# Side-chain replacements in a minibinder against a CREG-like beta-barrel protein

## The starting complex

The starting design is a helical minibinder of 88 residues that rests its first and fourth helices against a CREG-like beta-barrel domain-containing protein from Zetaproteobacteria. All structures and outcomes described here are predictions from a structural model and have not been verified by experiment.

Target sequence: MSEAWTKDIQLLLSQTKVAFLSTQGTLGPESSMAPFAIFEGKALLHLSQLAKHSKNIQQTPNIGLVVCTPETKGTSPLALPRISFTGRIEKVSPTNLVKAKSCYLAAIPDALLLFDFTDFTLYQLCINEVYWVGGFGSARKVPIETWLELSKTHRS

Starting binder sequence: GLGQYVFPLDQLRAIALRLQMAFGEEEEFAEPIREAFEIVNNARPDDDDGELSRRVLAVVERVMEMNPEFARAGRQNIEILARMNAAR

This is the structural model for those sequences.
């Protein structure tokens, strides 16, 4: 019935591989950037254990993540489509690691050799809430069931 | 040190990228990271891997002196890569 906005989310996820993280530092919230992939309704992040956002995550695993349409000339920044997630980040389990790594590398092939380093960790964001803004006056909370369904087909 | 190790260019690029992903937002590491990427980005296919490796790994050693937590992980990972190459 309301199919157009789900296709708009799938389009956004096909247009960028960059996510912006909100993590809790000792002096307050901190922002950072990481490549991402979507795997079984979770956001995959391959992070260095030495980076500040990884140290923040280890202390406070509840984080935010936003993905936005790439900005183009002539488009108002106030109208940029974006999807926001809240959730709890955790290490990908050994049981799922082979599939998750394969999915991540399909999206981010440059990370291939980084998986050989022992100070990198593949994380998954277990998503609690999803919010979509498609432009002016088009905000909605995305039901988790709808998110799981649309995230399986965002590549098509 | 690390001077005995020789790696192909793709592994040297991964070593440089690791520095960027760990420390790329920290001002004190900006110069060594830039140096590592200058080496790997300016390398030509016929450049000597031994010379390229020596130059990149000298940057890694400098970062190890700057950050003791990285010193442990940095040595371990170089040894792991070397063992993987030897097992081939």
């Amino acid at each position: 019935m309301s199919e157009a906005w789900t296709k708009d989310i799938q389009l956004l996820l096909s247009q960028t591989k960059v996510a912006f993280l909100s993590t809790q530092g000792t002096l307050g919230p901190e922002s950072s950037m990481a490549p991402f992939a979507i795997f079984e309704g979770k956001a995959l992040l391959h992070l260095s254990q030495l980076a500040k956002h990884s140290k923040n995550i280890q202390q406070t695993p509840n984080i935010g993540l936003v993905v936005c349409t790439p900005e183009t000339k002539g488009t108002s920044p106030l109208a940029l489509p974006r999807i926001s997630f809240t959730g709890r980040i955790e290490k990908v389990s050994p049981t799922n690691l082979v599939k998750a790594k394969s999915c991540y590398l399909a999206a981010i092939p440059d990370a291939l050799l980084l998986f050989d380093f022992t100070d990198f960790t593949l994380y998954q964001l277990c998503i609690n809430e999803v919010y979509w803004v498609g432009g002016f006056g088009s905000a909605r909370k995305v039901p988790i069931e709808t998110w799981l369904e649309l995230s399986k087909t965002h590549r098509s | 040190g690390l001077g005995q190790y020789v790696f192909p260019l793709d592994q040297l690029r991964a070593i440089a990228l690791r520095l960027q992903m760990a420390f790329g937002e920290e001002e004190e590491f900006a110069e060594p990271i830039r140096e590592a990427f200058e080496i790997v980005n300016n390398a030509r296919p016929d450049d000597d891997d031994g010379e390229l490796s020596r130059r990149v790994l000298a940057v890694v050693e400098r970062v190890m002196e700057m950050n003791p937590e990285f010193a442990r992980a940095g040595r371990q990972n170089i040894e792991i890569l070397a063992r993987m190459n030897a097992a081939r």

Binder helix 1 lies along a hydrophobic patch formed by target Leu113, Leu114, Phe117 and Phe120, while its Arg18 pairs with target Asp119. From helix 4, Asn77 hydrogen-bonds to target Thr118 and Asp119, and Glu69 forms a salt bridge with target Lys55. Both helices touch target Leu50.

Each mutant is compared with the parent, meaning the best design at that point. Residues belong to the binder unless assigned to the target.

## The contact helices and their surroundings

Grafting tyrosine in place of Leu17 onto the parent is predicted to loosen its grip. The leucine packs against target Leu114, whereas the tyrosine lies against target Asp110. Trading a hydrophobic pairing for a charged neighbour probably costs more than the new contacts of Gln11 and Gln76 return.

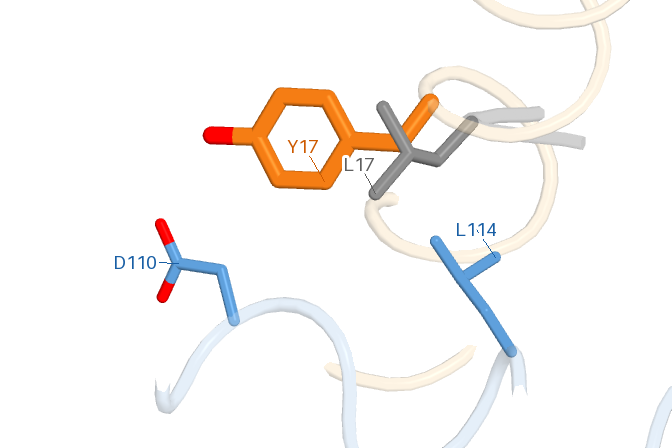
Tyrosine (orange) in place of Leu17 (gray), with target Asp110 and Leu114 (blue). Each close-up shows one of several predicted models, with close polar atoms joined by dashes; only those that persist from model to model count as bonds in the text.

With tryptophan in place of Asp10 and tyrosine in place of Leu81, the predicted consequence is weakened binding. The tryptophan keeps the contact with target Leu113. The tyrosine retains target Phe117 and reaches target Asp116, which Met84 releases. The rings may be too bulky, although neither is tested alone.

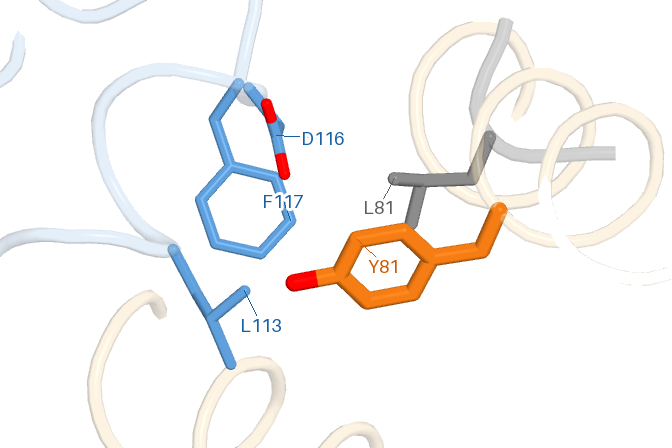
Tyrosine in place of Leu81, with target Leu113, Asp116 and Phe117.

In silico, aspartate in place of Glu25 and alanine in place of Glu65 should raise affinity. Loop residue 25 grazes target Ser32 and Met33 before, and only Ser32 after, while position 65 in helix 3 has no lasting contact in either form. The contacts do not explain the gain. This mutant becomes the parent.

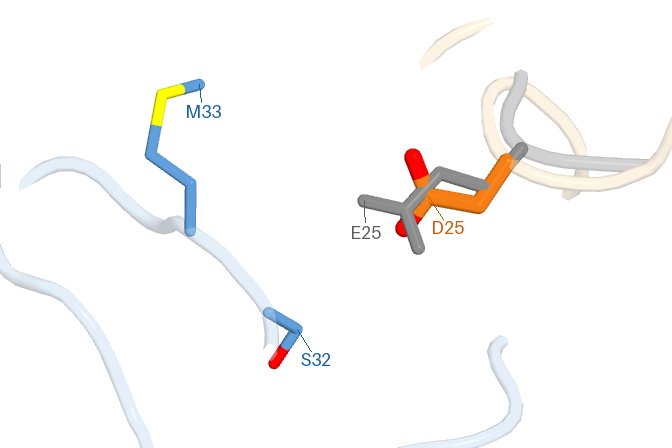
Aspartate in place of Glu25, with target Ser32 and Met33.

The binder bearing glutamine in place of Met21, lysine in place of Glu69 and lysine in place of Met84 is predicted to fall far short of the parent. Lys69 turns the salt bridge with target Lys55 into a meeting of like charges, and Gln21 sets a polar amide against target Leu114 and Phe120. Asp10 and Leu17 also lose their contacts. Together these changes appear to outweigh a new salt bridge between Lys84 and target Asp116.

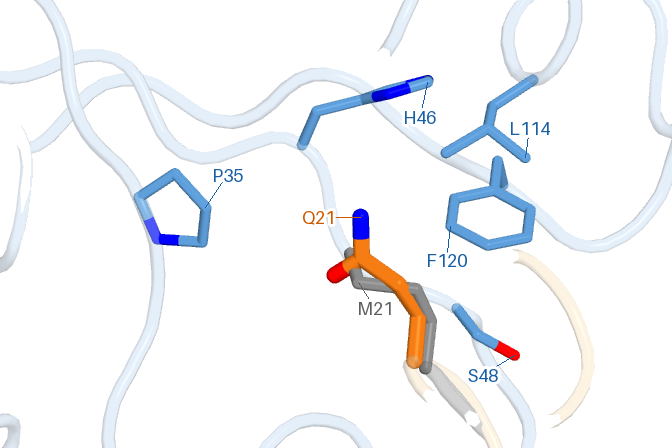
Glutamine in place of Met21, with target Pro35, His46, Ser48, Leu114 and Phe120.

Owing to proline in place of Glu27, leucine in place of Asp49 and glutamate in place of Gln76, the modelled complex strengthens. None of these positions holds a steady target contact before or after, and Met84 slips off target Asp116. An effect on the binder's own fold or charge is possible, but the contacts offer no explanation. All three replacements pass into the new parent.

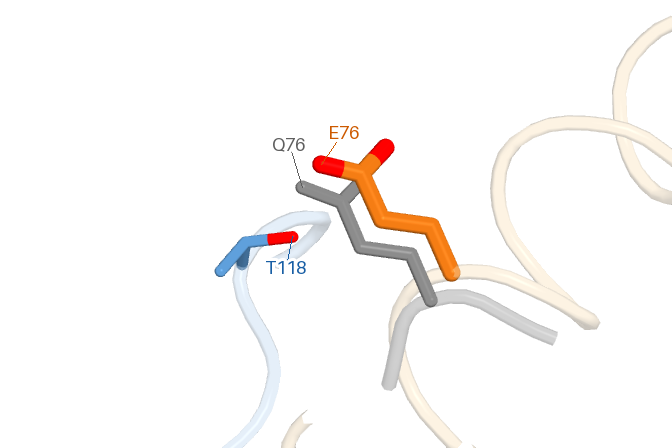
Glutamate in place of Gln76, with target Thr118.

Introducing proline in place of Ala22 is expected to loosen the parent's hold. The proline presses on target Ser48, Leu50 and Ala51, which the alanine only brushes, and helix 4 gains contacts. However, Ala14 and Ile15 leave target Phe117, and Asp10 leaves target Leu113. Proline lacks the backbone hydrogen that helices use for bonding, so it may distort helix 1.

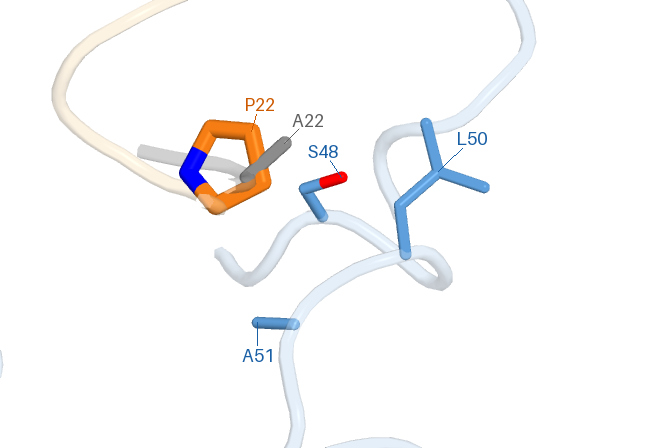
Proline in place of Ala22, with target Ser48, Leu50 and Ala51.

The computed consequence of aspartate in place of Glu38 is essentially preserved binding. Neither side chain engages the target from this helix 2 position, and the charge is conserved, although Met84 regains target Asp116. The parent is retained.

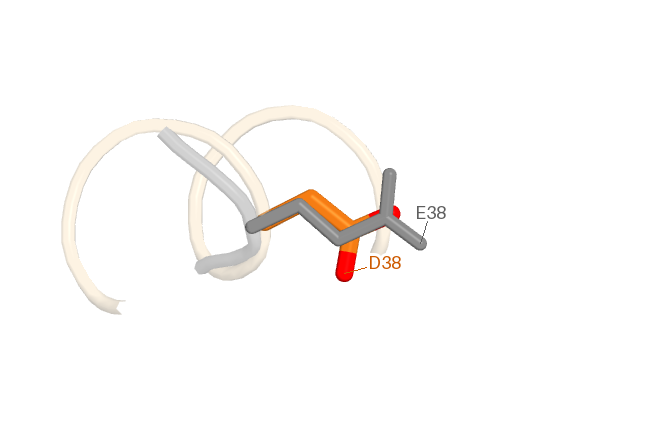
Aspartate in place of Glu38, with no target residue near enough to be drawn.

## Along the target surface from Leu50 to Phe120

In silico, leucine in place of Ala14 and arginine in place of Glu69 should lower affinity sharply. Arg69 still touches target Leu50 but brings positive charge beside target Lys55. Leu14 adds target Leu114 to the alanine's partners, Leu113 and Phe117, while Asp10, Ile15 and Leu17 lose their hold on that patch. Repulsion and crowding may both contribute, despite added hydrogen bonds from helix 4.

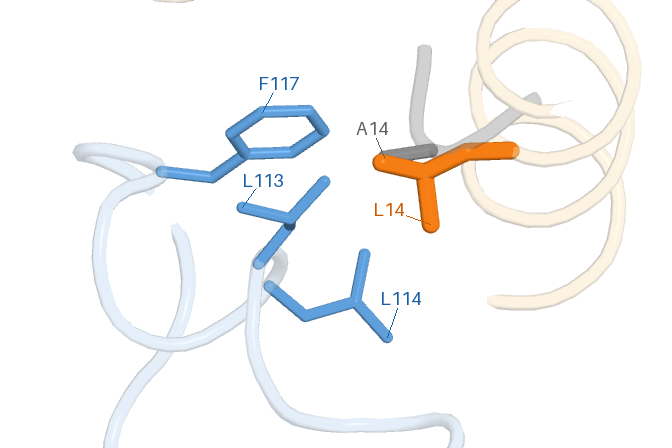
Leucine in place of Ala14, with target Leu113, Leu114 and Phe117.

The binder bearing glycine in place of Asp10 and asparagine in place of Met21 is predicted to underperform the parent. Gly10 scarcely reaches target Leu113, and Leu17 loses target Leu114. Asn21 still meets target Phe120, but a short amide is probably a poorer partner for that ring than methionine. Glycine may also destabilize the helix.

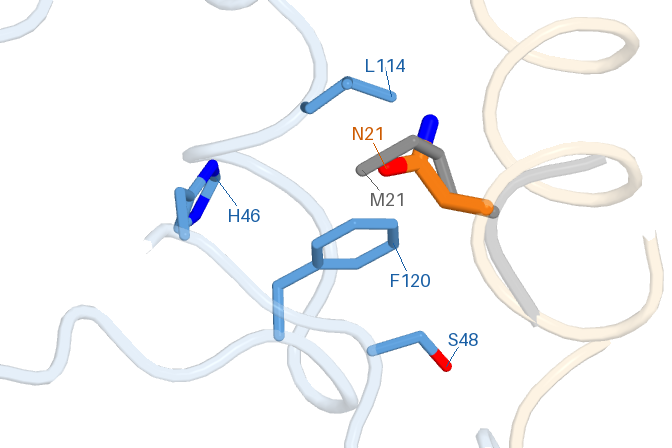
Asparagine in place of Met21, with target His46, Ser48, Leu114 and Phe120.

With isoleucine in place of Asp10 and glutamine in place of Asn77, the modelled complex stays about as stable as before. Ile10 keeps target Leu113. Gln77 gives up target Phe117 and the backbone of target Thr118, but hydrogen-bonds to the Thr118 and Asp119 side chains. Retaining an amide may preserve enough of this polar anchor. Neither replacement is carried forward.

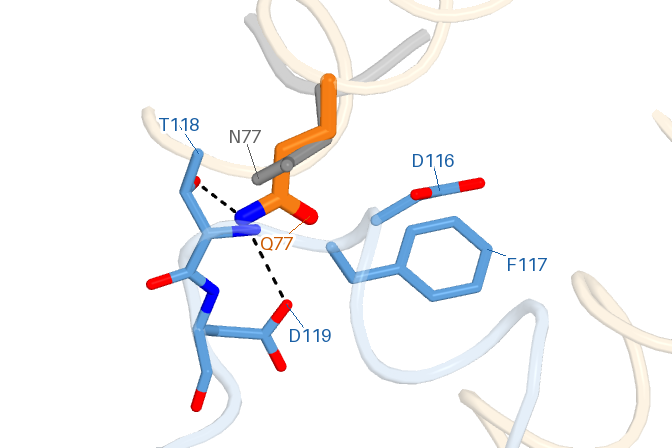
Glutamine in place of Asn77, with target Asp116, Phe117, Thr118 and Asp119.

Grafting tyrosine in place of Phe23 onto the parent is predicted to improve its grip. Both rings pack on target Leu50, and the added hydroxyl shows no hydrogen bond to the target. Elsewhere, Arg13 gains a salt bridge with target Asp110, Arg18 packs against target Asp119 and Ala22 settles on target Leu50, while Ile15 leaves target Phe117. The benefit may therefore come from a reseating of helix 1. This mutant becomes the parent.

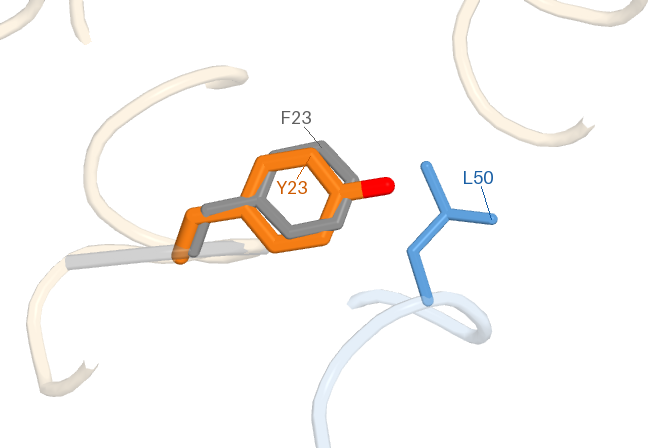
Tyrosine in place of Phe23, with target Leu50.

For serine in place of Ala14 and arginine in place of Glu69, the expected consequence is greatly weakened binding. Ser14 keeps target Leu113 but loses target Phe117, and Arg69 holds neither target Leu50 nor Lys55. The loss of the salt bridge is a likely contributor, although a hydroxyl may also suit the hydrophobic patch poorly.

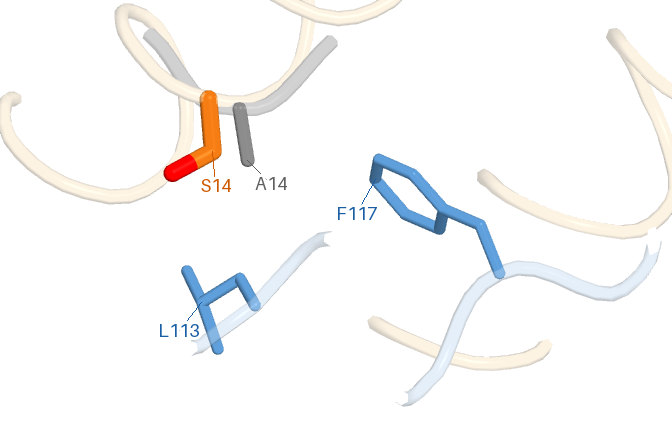
Serine in place of Ala14, with target Leu113 and Phe117.

In silico, leucine in place of Glu69 and arginine in place of Asn77 should reduce affinity steeply. Leu69 makes no steady contact, so the salt bridge again disappears, this time without a positive charge being introduced there. Arg77 still hydrogen-bonds to target Thr118, but loses the bonds to its backbone and to target Asp119, along with packing on target Phe117. Arg13 also parts from target Asp110.

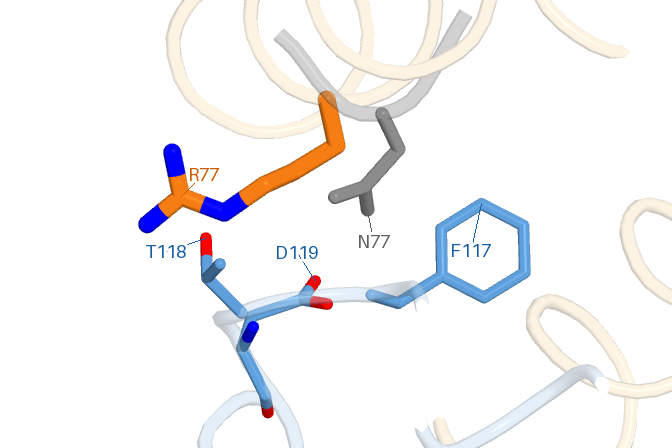
Arginine in place of Asn77, with target Phe117, Thr118 and Asp119.

The binder bearing alanine in place of Asp10, glutamine in place of Arg18 and arginine in place of Glu76 is predicted to perform much like the parent. Gln18 keeps the packing on target Phe117, Asp119 and Phe120, and a hydrogen bond to Asp119 succeeds the salt bridge, suggesting that the charge is dispensable in this combination. Arg76 rests on target Thr118, to which the parent's glutamate now hydrogen-bonds, and Ala10 only skims target Leu113. The parent stays.

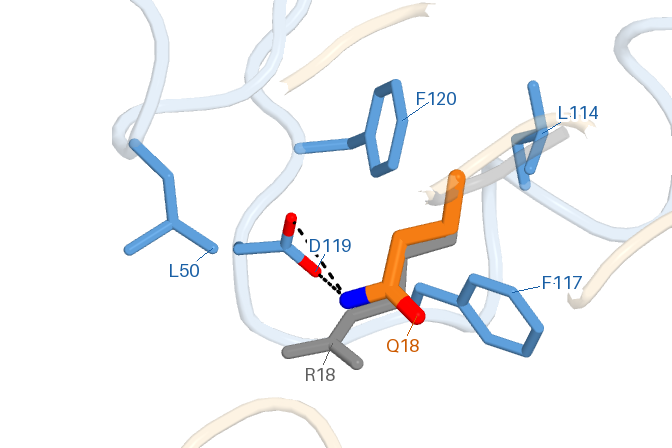
Glutamine in place of Arg18, with target Leu50, Leu114, Phe117, Asp119 and Phe120.

## The hydrophobic patch and its rim

Owing to tryptophan in place of Gln11 and valine in place of Arg13, the modelled complex weakens. Trp11 packs on target Leu113, which the glutamine hardly reaches, but Asp10 loses that contact. Val13 cannot maintain the salt bridge with target Asp110, and Glu76 releases target Thr118. The added packing apparently fails to repay these losses.

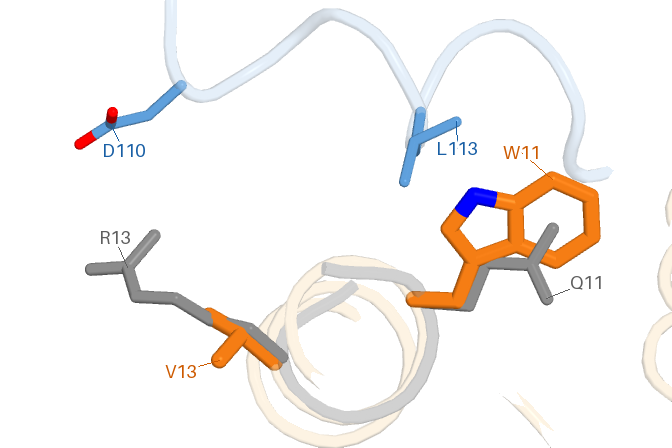
Tryptophan in place of Gln11 and valine in place of Arg13, with target Asp110 and Leu113.

Grafting on serine in place of Met21, tyrosine in place of Phe70 and serine in place of Ile80 is predicted to loosen the parent's grip considerably. Ser21 still touches target Phe120 and Tyr70 keeps target Leu50, but Ser80 loses the isoleucine's light contact with target Asp116 and Thr118. Arg18 and Ala73 stop packing on target Asp119. The serines remove hydrophobic bulk, a plausible but unisolated cause.

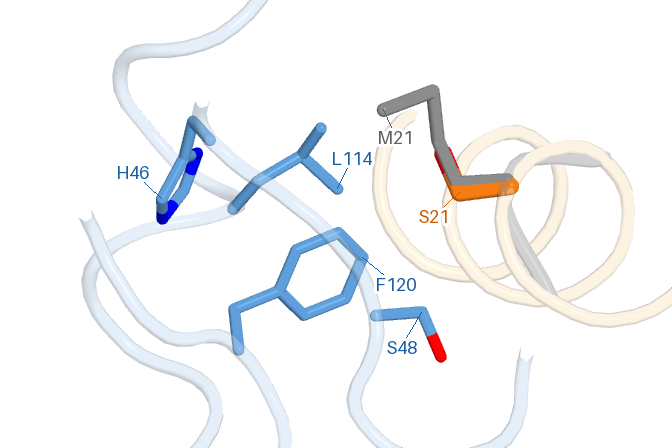
Serine in place of Met21, with target His46, Ser48, Leu114 and Phe120.

With methionine in place of Ala14, lysine in place of Ile80 and leucine in place of Met84, the computed consequence is much weaker binding. Met14 exchanges target Phe117 for Leu114, and Arg13 loses its salt bridge, suggesting that the longer side chain displaces helix 1. Lys80 gains a hydrogen bond to the backbone of target Asp116, whereas Leu84 gives up the methionine's faint contacts.

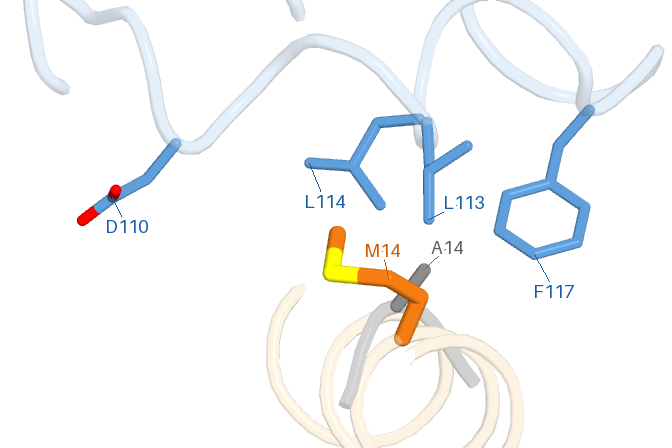
Methionine in place of Ala14, with target Asp110, Leu113, Leu114 and Phe117.

In silico, phenylalanine in place of Met21, lysine in place of Glu76 and histidine in place of Leu81 should lower affinity markedly. Phe21 reaches beyond target Phe120 to Pro35 and Leu114, and His81 adds target Asp116 to Phe117. However, Lys76 drops the hydrogen bond to target Thr118, Asn77 loses its bond to target Asp119, and Arg13 leaves target Asp110. The rings may gain their contacts at the expense of the overall fit.

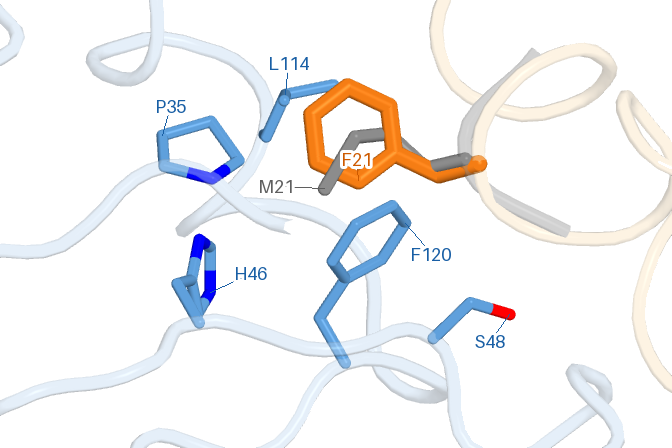
Phenylalanine in place of Met21, with target Pro35, His46, Ser48, Leu114 and Phe120.

## The resulting interface

The best design carries tyrosine in place of Phe23, aspartate in place of Glu25, proline in place of Glu27, leucine in place of Asp49, alanine in place of Glu65 and glutamate in place of Gln76. It is predicted to bind far better than the starting design, and its interface is modelled with confidence.

Final binder sequence: GLGQYVFPLDQLRAIALRLQMAYGDEPEFAEPIREAFEIVNNARPDDDLGELSRRVLAVVERVMAMNPEFARAGRENIEILARMNAAR

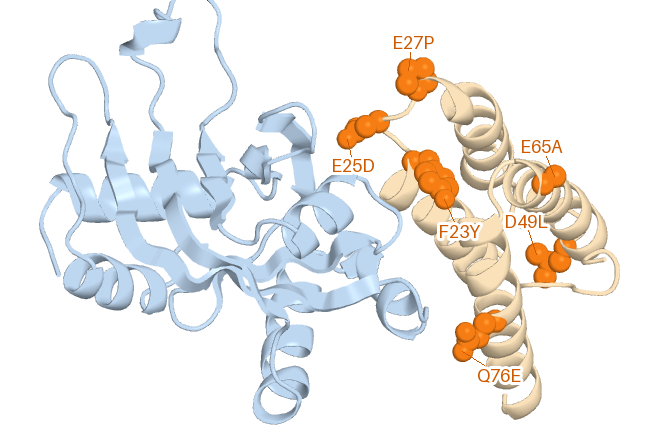
The final complex, with the target in pale blue, the binder in pale orange and the side chains that differ from the start as orange spheres.

The predictions favor a close, mostly hydrophobic fit over target Leu113, Leu114, Phe117 and Phe120: a small alanine at binder position 14, leucine at 17 and 81, and a flexible methionine at 21. Against target Leu50 they favor tyrosine over phenylalanine at 23, flanked by Ala22 and Phe70.

Around this core, they favor complementary polar groups. Glu69 pairs with target Lys55, and every mutant that replaces it has much weaker predicted binding, although always alongside other replacements. Arg13 pairs with target Asp110. Target Thr118 and Asp119 are served by an amide at 77 and by arginine, or possibly glutamine, at 18. Positions 10, 38 and 76 appear more tolerant.

The predictions disfavor tyrosine at 17 and proline at 22, each tested alone. On the evidence of combined replacements, they also argue against losing the acid at 69, enlarging residue 14, or placing polar or aromatic side chains at 21, even where a replacement adds contacts of its own.